The target is a PAS domain-containing protein from Parvibaculum.

Target sequence: MAFDDLLMRISNKALRDVAIHWNEARGQRRMPGWSDISPRAIARHLPLIWSWKYDALADVFIGRLAGEEIVQAFGENLRGKTGEEFFKNRGGEVLLARHRRVVTEPAIYHGQGAVFAHARRIVMGERIILPLAEDGEEGDGILGVTIYNFTDAGDDGGTSREDYAAEKGEFIPL

Starting minibinder: MAESALSDEQFERLAERLKAPDSDESIDAAFAALSQLLEDARDFGLSKEEVFARLEPYYRKNGGDGVFSVDSLFVLFLDN

Every structure and change in binding described here is predicted, not measured.

## Candidate 1

Would changing serine 72 to methionine, leucine 76 to alanine and asparagine 80 to histidine likely compromise the binder's hold? Yes, probably severely, and no reliable complex emerges. Binder Leu76 nestles among target Trp34, Pro39, Ile42, Ala43, Leu46 and Leu65, so alanine may leave this hydrophobic patch underfilled.

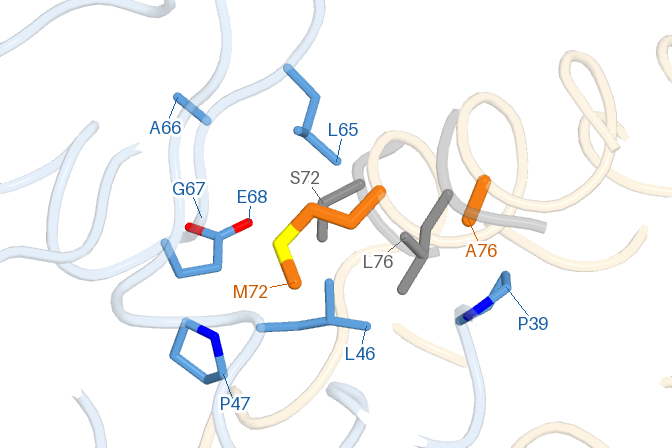
Leucine 76 to alanine and serine 72 to methionine near target Leu46 and Leu65, with old side chains gray, new ones orange and target residues blue. The close-ups each come from a single predicted structure, whose polar contacts are dashed; some don't hold up in repeat predictions, and the text doesn't count them.

## Candidate 2

If you tried isoleucine 27 to glutamate, valine 67 to phenylalanine and aspartate 71 to tyrosine in the binder, what would you anticipate? A steep decline in predicted binding. The binder's placement becomes uncertain, perhaps partly because its Ile27 is no longer there to rest against target Arg44.

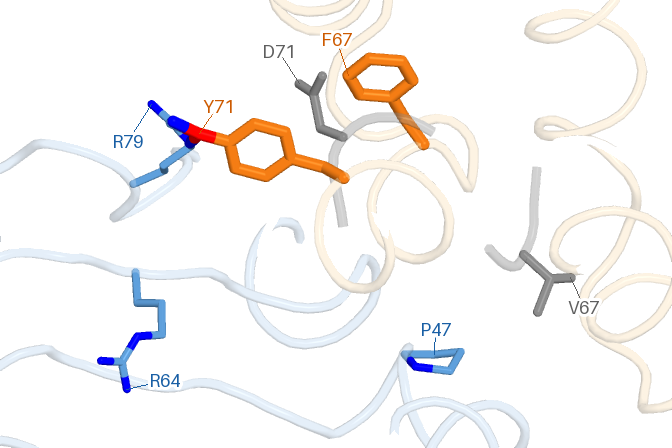
Aspartate 71 to tyrosine and valine 67 to phenylalanine, with target Pro47, Arg64 and Arg79.

## Candidate 3

Tighter or looser binding after aspartate 28 to tryptophan, serine 35 to glutamine and asparagine 80 to tyrosine? Looser, as modelled. The binder sits differently, losing its Asp28 salt bridge to target Arg44 and its Asn80 hydrogen bonds to the target backbone. Its new Trp28 occupies the hydrophobic patch, which may drive the rearrangement.

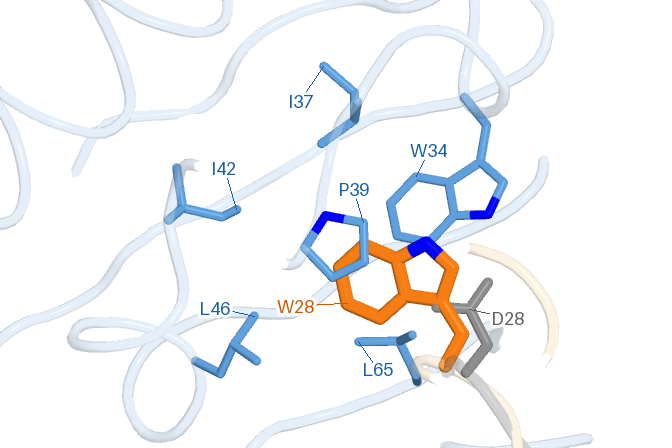
Aspartate 28 to tryptophan near target Trp34 and Leu46, with the old binder overlaid on the new pose.

## Candidate 4

What's the verdict on aspartate 71 to glutamate, leucine 76 to methionine and aspartate 79 to glutamate? Unfavourable, with weaker predicted binding. Binder Met76 misses target Ala43 and Leu46, while binder Glu79 pairs with target Arg79 instead of Arg64. The chemistry is conserved, which suggests that shape and reach matter.

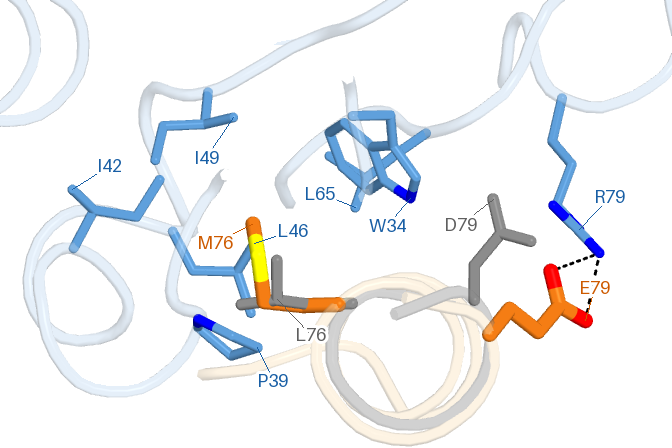
Leucine 76 to methionine and aspartate 79 to glutamate, with target Trp34, Leu46 and Arg79.

## Candidate 5

Is the variant with aspartate 28 to glutamate, phenylalanine 31 to leucine and leucine 73 to glutamine predicted to bind better? No, much worse, with no dependable pose. The incumbent's Phe31 and Leu73 cover target Ala43 and Leu46, respectively, and smaller or more polar replacements may cover them poorly.

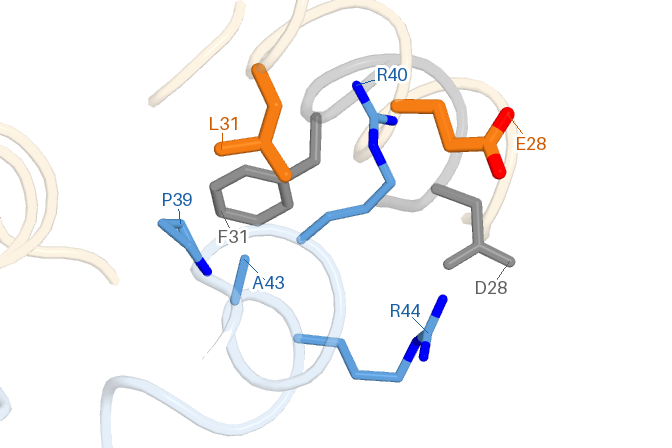
Phenylalanine 31 to leucine and aspartate 28 to glutamate, with target Ala43 and Arg44.

## Candidate 6

How do phenylalanine 31 to lysine, glycine 66 to arginine and leucine 76 to isoleucine affect affinity? Computed affinity falls sharply. The new contacts are uncertain, but binder Lys31 would put a charge where phenylalanine meets nonpolar target Ala43, on a helix already bearing arginines.

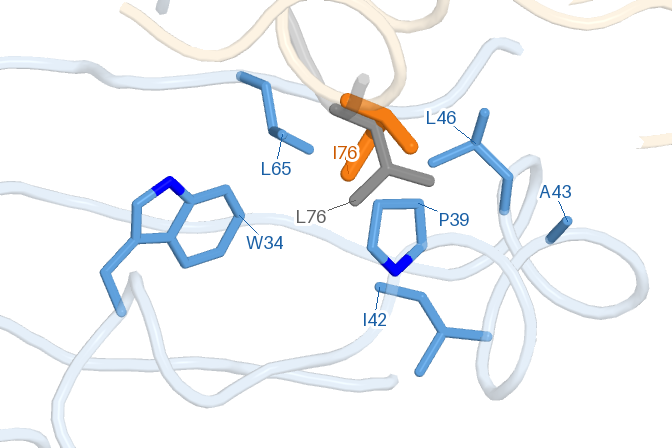
Leucine 76 to isoleucine among target Trp34, Ile42 and Leu46.

## Candidate 7

Would phenylalanine 68 to isoleucine, serine 72 to leucine and valine 75 to tyrosine likely weaken the hold? Yes, probably by a lot, leaving no clear docking arrangement. Binder Phe68 spans target Arg44, Leu46 and Pro47. Losing its ring could cost packing, while the two larger replacements could crowd the interface.

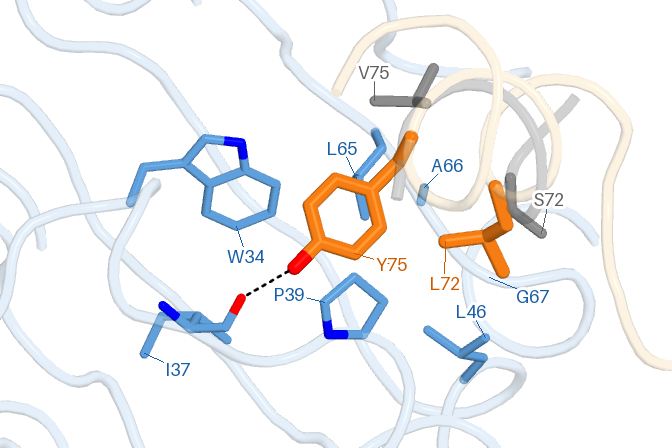
Valine 75 to tyrosine and serine 72 to leucine, with target Trp34, Leu46 and Leu65.

## Candidate 8

What would you anticipate from aspartate 71 to valine, leucine 73 to threonine and leucine 76 to tyrosine? A large predicted decline, without a trustworthy pose. Both binder leucines lie against target Leu46; threonine may be too small and polar there, and tyrosine too bulky.

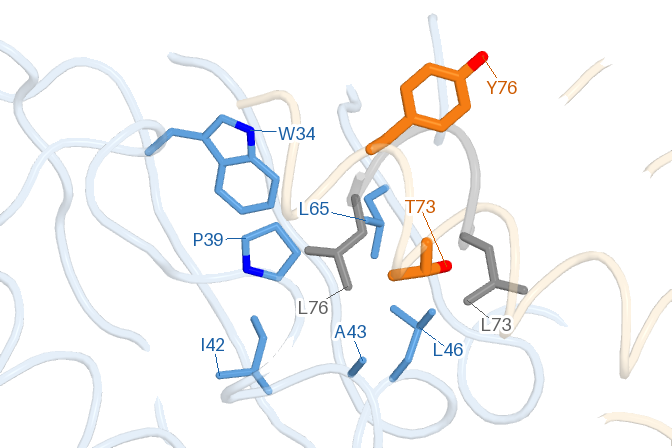
Leucine 76 to tyrosine and leucine 73 to threonine, overlaid on the incumbent's pose near target Pro39 and Leu46.

## Candidate 9

Tighter or looser after aspartate 28 to tryptophan, leucine 76 to methionine and phenylalanine 77 to methionine? Looser, by prediction. The binder repositions with Trp28 on the hydrophobic patch, and neither methionine keeps a lasting contact. As in candidate 3, tryptophan seems to compete for the site of binder Leu76.

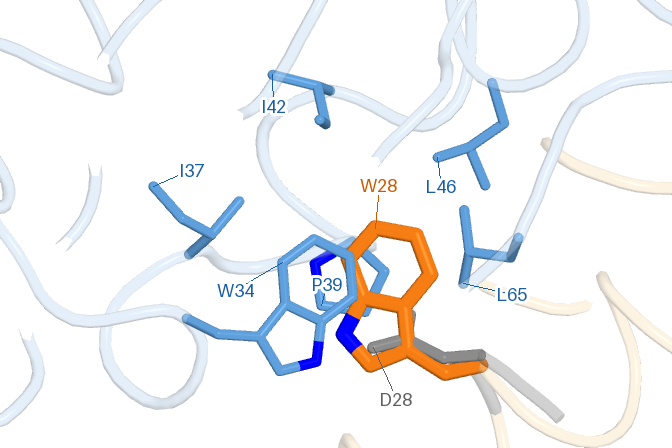
Aspartate 28 to tryptophan near target Pro39 and Leu65, with the old binder overlaid on the new pose.

## Candidate 10

What's the verdict on glutamine 10 to arginine, lysine 48 to leucine and valine 75 to alanine? Very favourable: predicted binding improves greatly, and all three carry forward in the new incumbent.

Binder Val75 touches target Arg64, Leu65 and Arg79, whereas alanine keeps only Leu65. The smaller side chain may let the binder settle differently: its Leu78 gains a backbone hydrogen bond to target Trp34, and its Asp28 switches from target Arg44 to Arg40, though some packing is lost elsewhere. The other two substitutions make no stable target contact but may contribute indirectly.

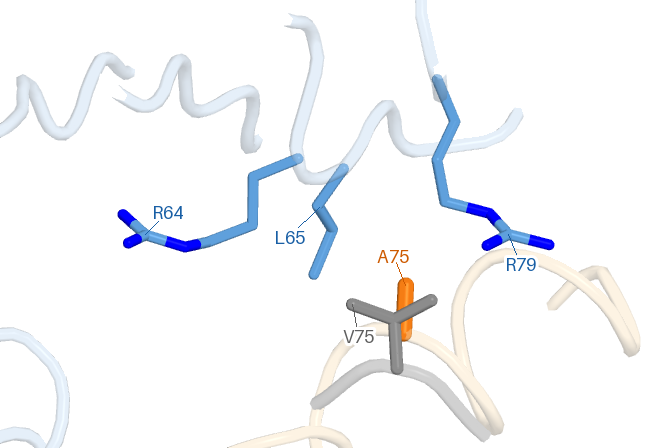
Valine 75 to alanine beside target Arg64, Leu65 and Arg79.

## Candidate 11

Is the variant with alanine 32 to valine, serine 69 to lysine and asparagine 80 to aspartate predicted to beat the incumbent? No, it is predicted far worse. Binder Asn80 hydrogen-bonds to the backbone of target Trp34 and Ile37. Aspartate, lacking a side-chain donor, loses those bonds. It gains a salt bridge to target Arg64, but nearby target Glu134 may repel it.

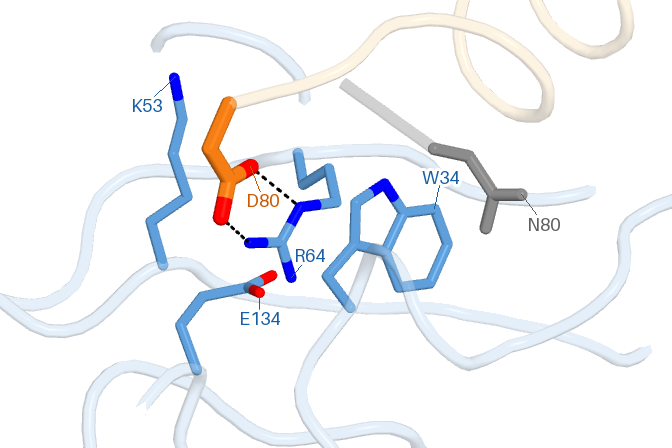
Asparagine 80 to aspartate near target Trp34, Arg64 and Glu134, with the old binder overlaid on the new pose.

## Candidate 12

What do serine 69 to glutamate, serine 72 to glutamate and leucine 76 to alanine do to affinity? Expected affinity drops steeply, and the pose is unresolved. Binder Ala76 again removes hydrophobic bulk, and Glu72 would bring a charge beside target Leu46, probably a poor match.

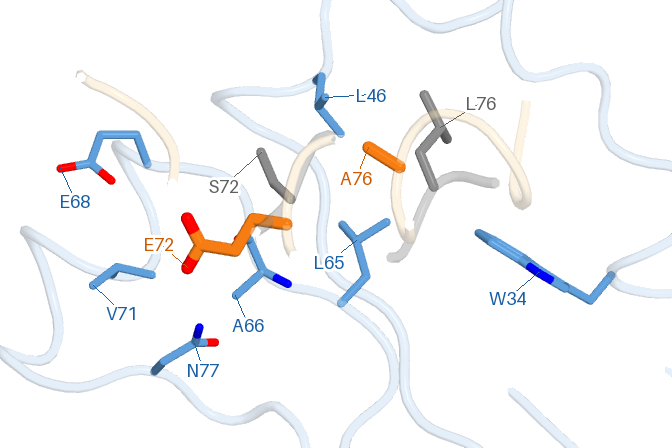
Leucine 76 to alanine and serine 72 to glutamate, overlaid on the incumbent's pose near target Leu46 and Glu68.

## Candidate 13

Would aspartate 24 to tyrosine, aspartate 28 to tryptophan and serine 69 to arginine likely compromise the hold? Yes, probably badly, with no convincing complex. The incumbent's Asp24 and Asp28 pair with target Arg44 and Arg40, so removing both charges plausibly loosens the binder's second helix from the target.

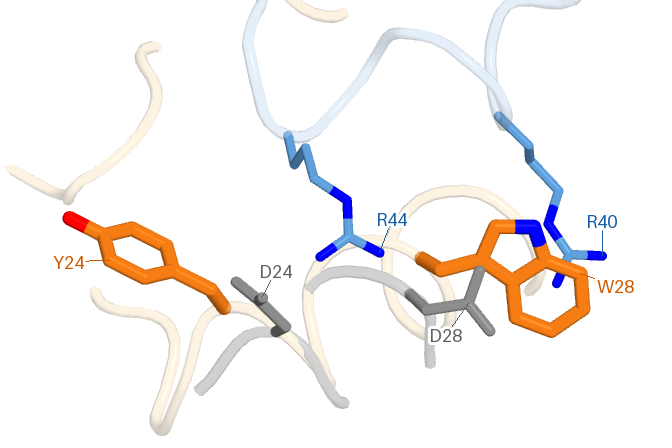
Aspartate 28 to tryptophan and aspartate 24 to tyrosine, overlaid on the incumbent's pose near target Arg40 and Arg44.

## Candidate 14

If you tried aspartate 28 to threonine, serine 35 to arginine, aspartate 71 to arginine and phenylalanine 74 to leucine, what would you expect? A major predicted decline, with uncertain placement. The binder gives up the acids that pair with target Arg40 and Arg79, and its added arginines may turn attraction into repulsion.

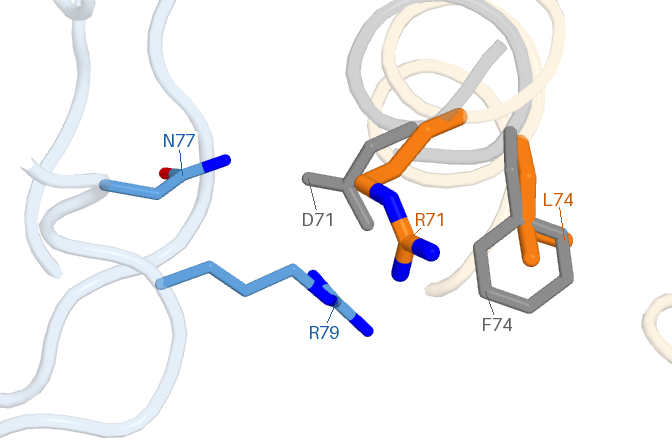
Aspartate 71 to arginine and phenylalanine 74 to leucine, with target Asn77 and Arg79.

## Candidate 15

Tighter or looser after alanine 32 to glycine, serine 35 to glutamate, leucine 78 to glutamate and asparagine 80 to histidine? Tighter, as predicted, and all four join the incumbent.

Where binder Ser35 only grazes target Arg40, the longer glutamate forms a salt bridge. Binder His80 preserves asparagine's hydrogen bonds and adds packing against target Trp34 and Ser35, while binder Glu78 retains the backbone bond to Trp34. Both gains could help, but neither is tested alone, and His80 also appears in the much weaker prediction for candidate 1.

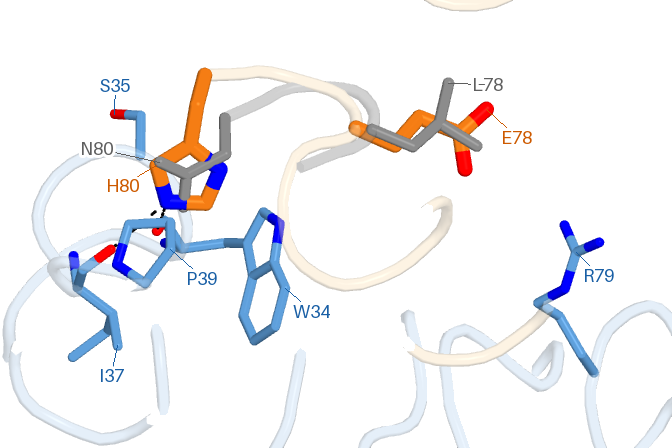
Asparagine 80 to histidine and leucine 78 to glutamate, with target Trp34, Ser35 and Ile37.

## Candidate 16

What's the verdict on aspartate 28 to glutamate, aspartate 71 to phenylalanine and leucine 73 to glutamate? Strongly unfavourable for predicted binding, with no settled pose. Phenylalanine cannot reproduce binder Asp71's polar bonds to target Asn77 and Arg79, and binder Glu73 probably sits poorly near hydrophobic target Leu46.

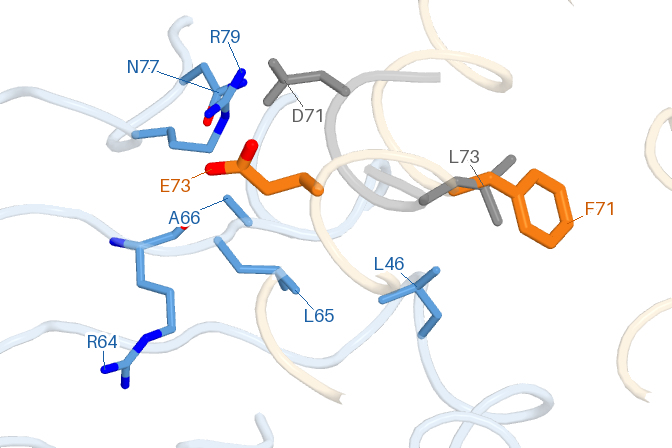
Leucine 73 to glutamate and aspartate 71 to phenylalanine, overlaid on the incumbent's pose near target Leu46 and Arg79.

## Candidate 17

Is the variant with proline 57 to alanine, serine 69 to threonine and leucine 73 to isoleucine predicted to bind better? Yes, predicted better, and it becomes the incumbent. Binder Thr69 and Ile73 press against target Glu68 and Leu46, which their predecessors only brush, so branching near the backbone may improve the fit. Binder Ala57 makes no regular contact but might steady its helix.

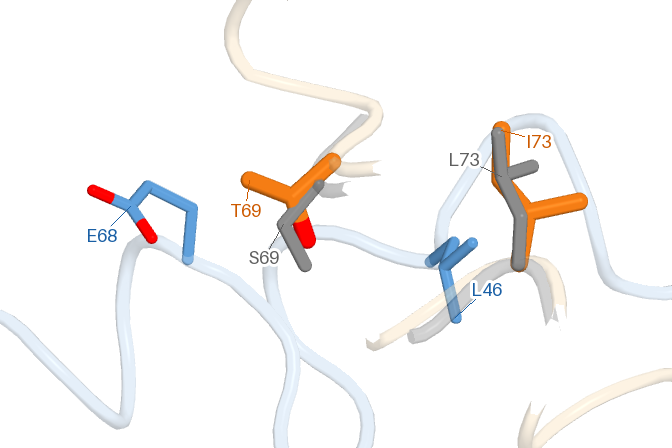
Serine 69 to threonine and leucine 73 to isoleucine, with target Leu46 and Glu68.

## Candidate 18

How does affinity respond to aspartate 28 to asparagine, aspartate 71 to arginine, alanine 75 to valine and aspartate 79 to arginine? Computed affinity decreases greatly, and the complex is ill-defined. The binder loses acids and gains arginines opposite an arginine-rich surface, a likely mismatch. Restoring its Val75 may add crowding.

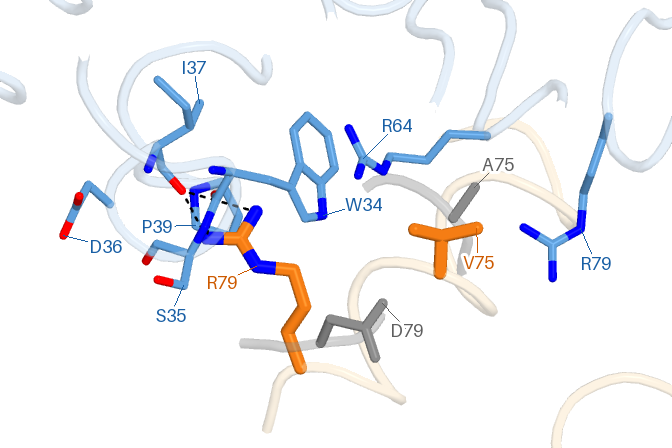
Aspartate 79 to arginine and alanine 75 to valine, with target Trp34, Arg64 and Arg79.

## What this target wants

Candidate 17 is the best overall, predicted to bind far better than the start, with a confidently modelled interface. It combines the substitutions of candidates 10, 15 and 17.

Final sequence: MAESALSDERFERLAERLKAPDSDESIDAAFGALEQLLEDARDFGLSLEEVFARLEAYYRKNGGDGVFTVDSIFALFEDH

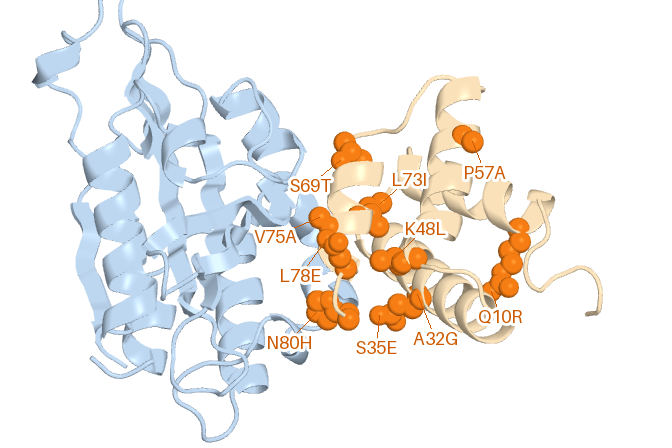
The final complex, with the target pale blue, the binder pale orange and side chains that differ from the start as orange spheres.

Because the substitutions come in groups, individual preferences are inferences. The predictions favour a closely fitted hydrophobic centre: binder Leu76 among target Pro39, Ile42, Ala43, Leu46 and Leu65, supported by binder Phe31, Phe68, Ile73 and Phe77. Small side chains suit binder positions 72 and 75, and threonine suits 69.

Around that centre they favour acids facing arginines, with binder Asp28, Glu35 and Asp71 meeting target Arg44, Arg40 and Arg79, respectively. At binder position 80, they favour a hydrogen-bond donor such as histidine or asparagine for the backbone of target Trp34 and Ile37.

In the binder, the predictions argue against replacing Leu76, Asp28 or Asp71, enlarging 72 or 75, making 73 polar, or adding positive charge opposite the target's arginines.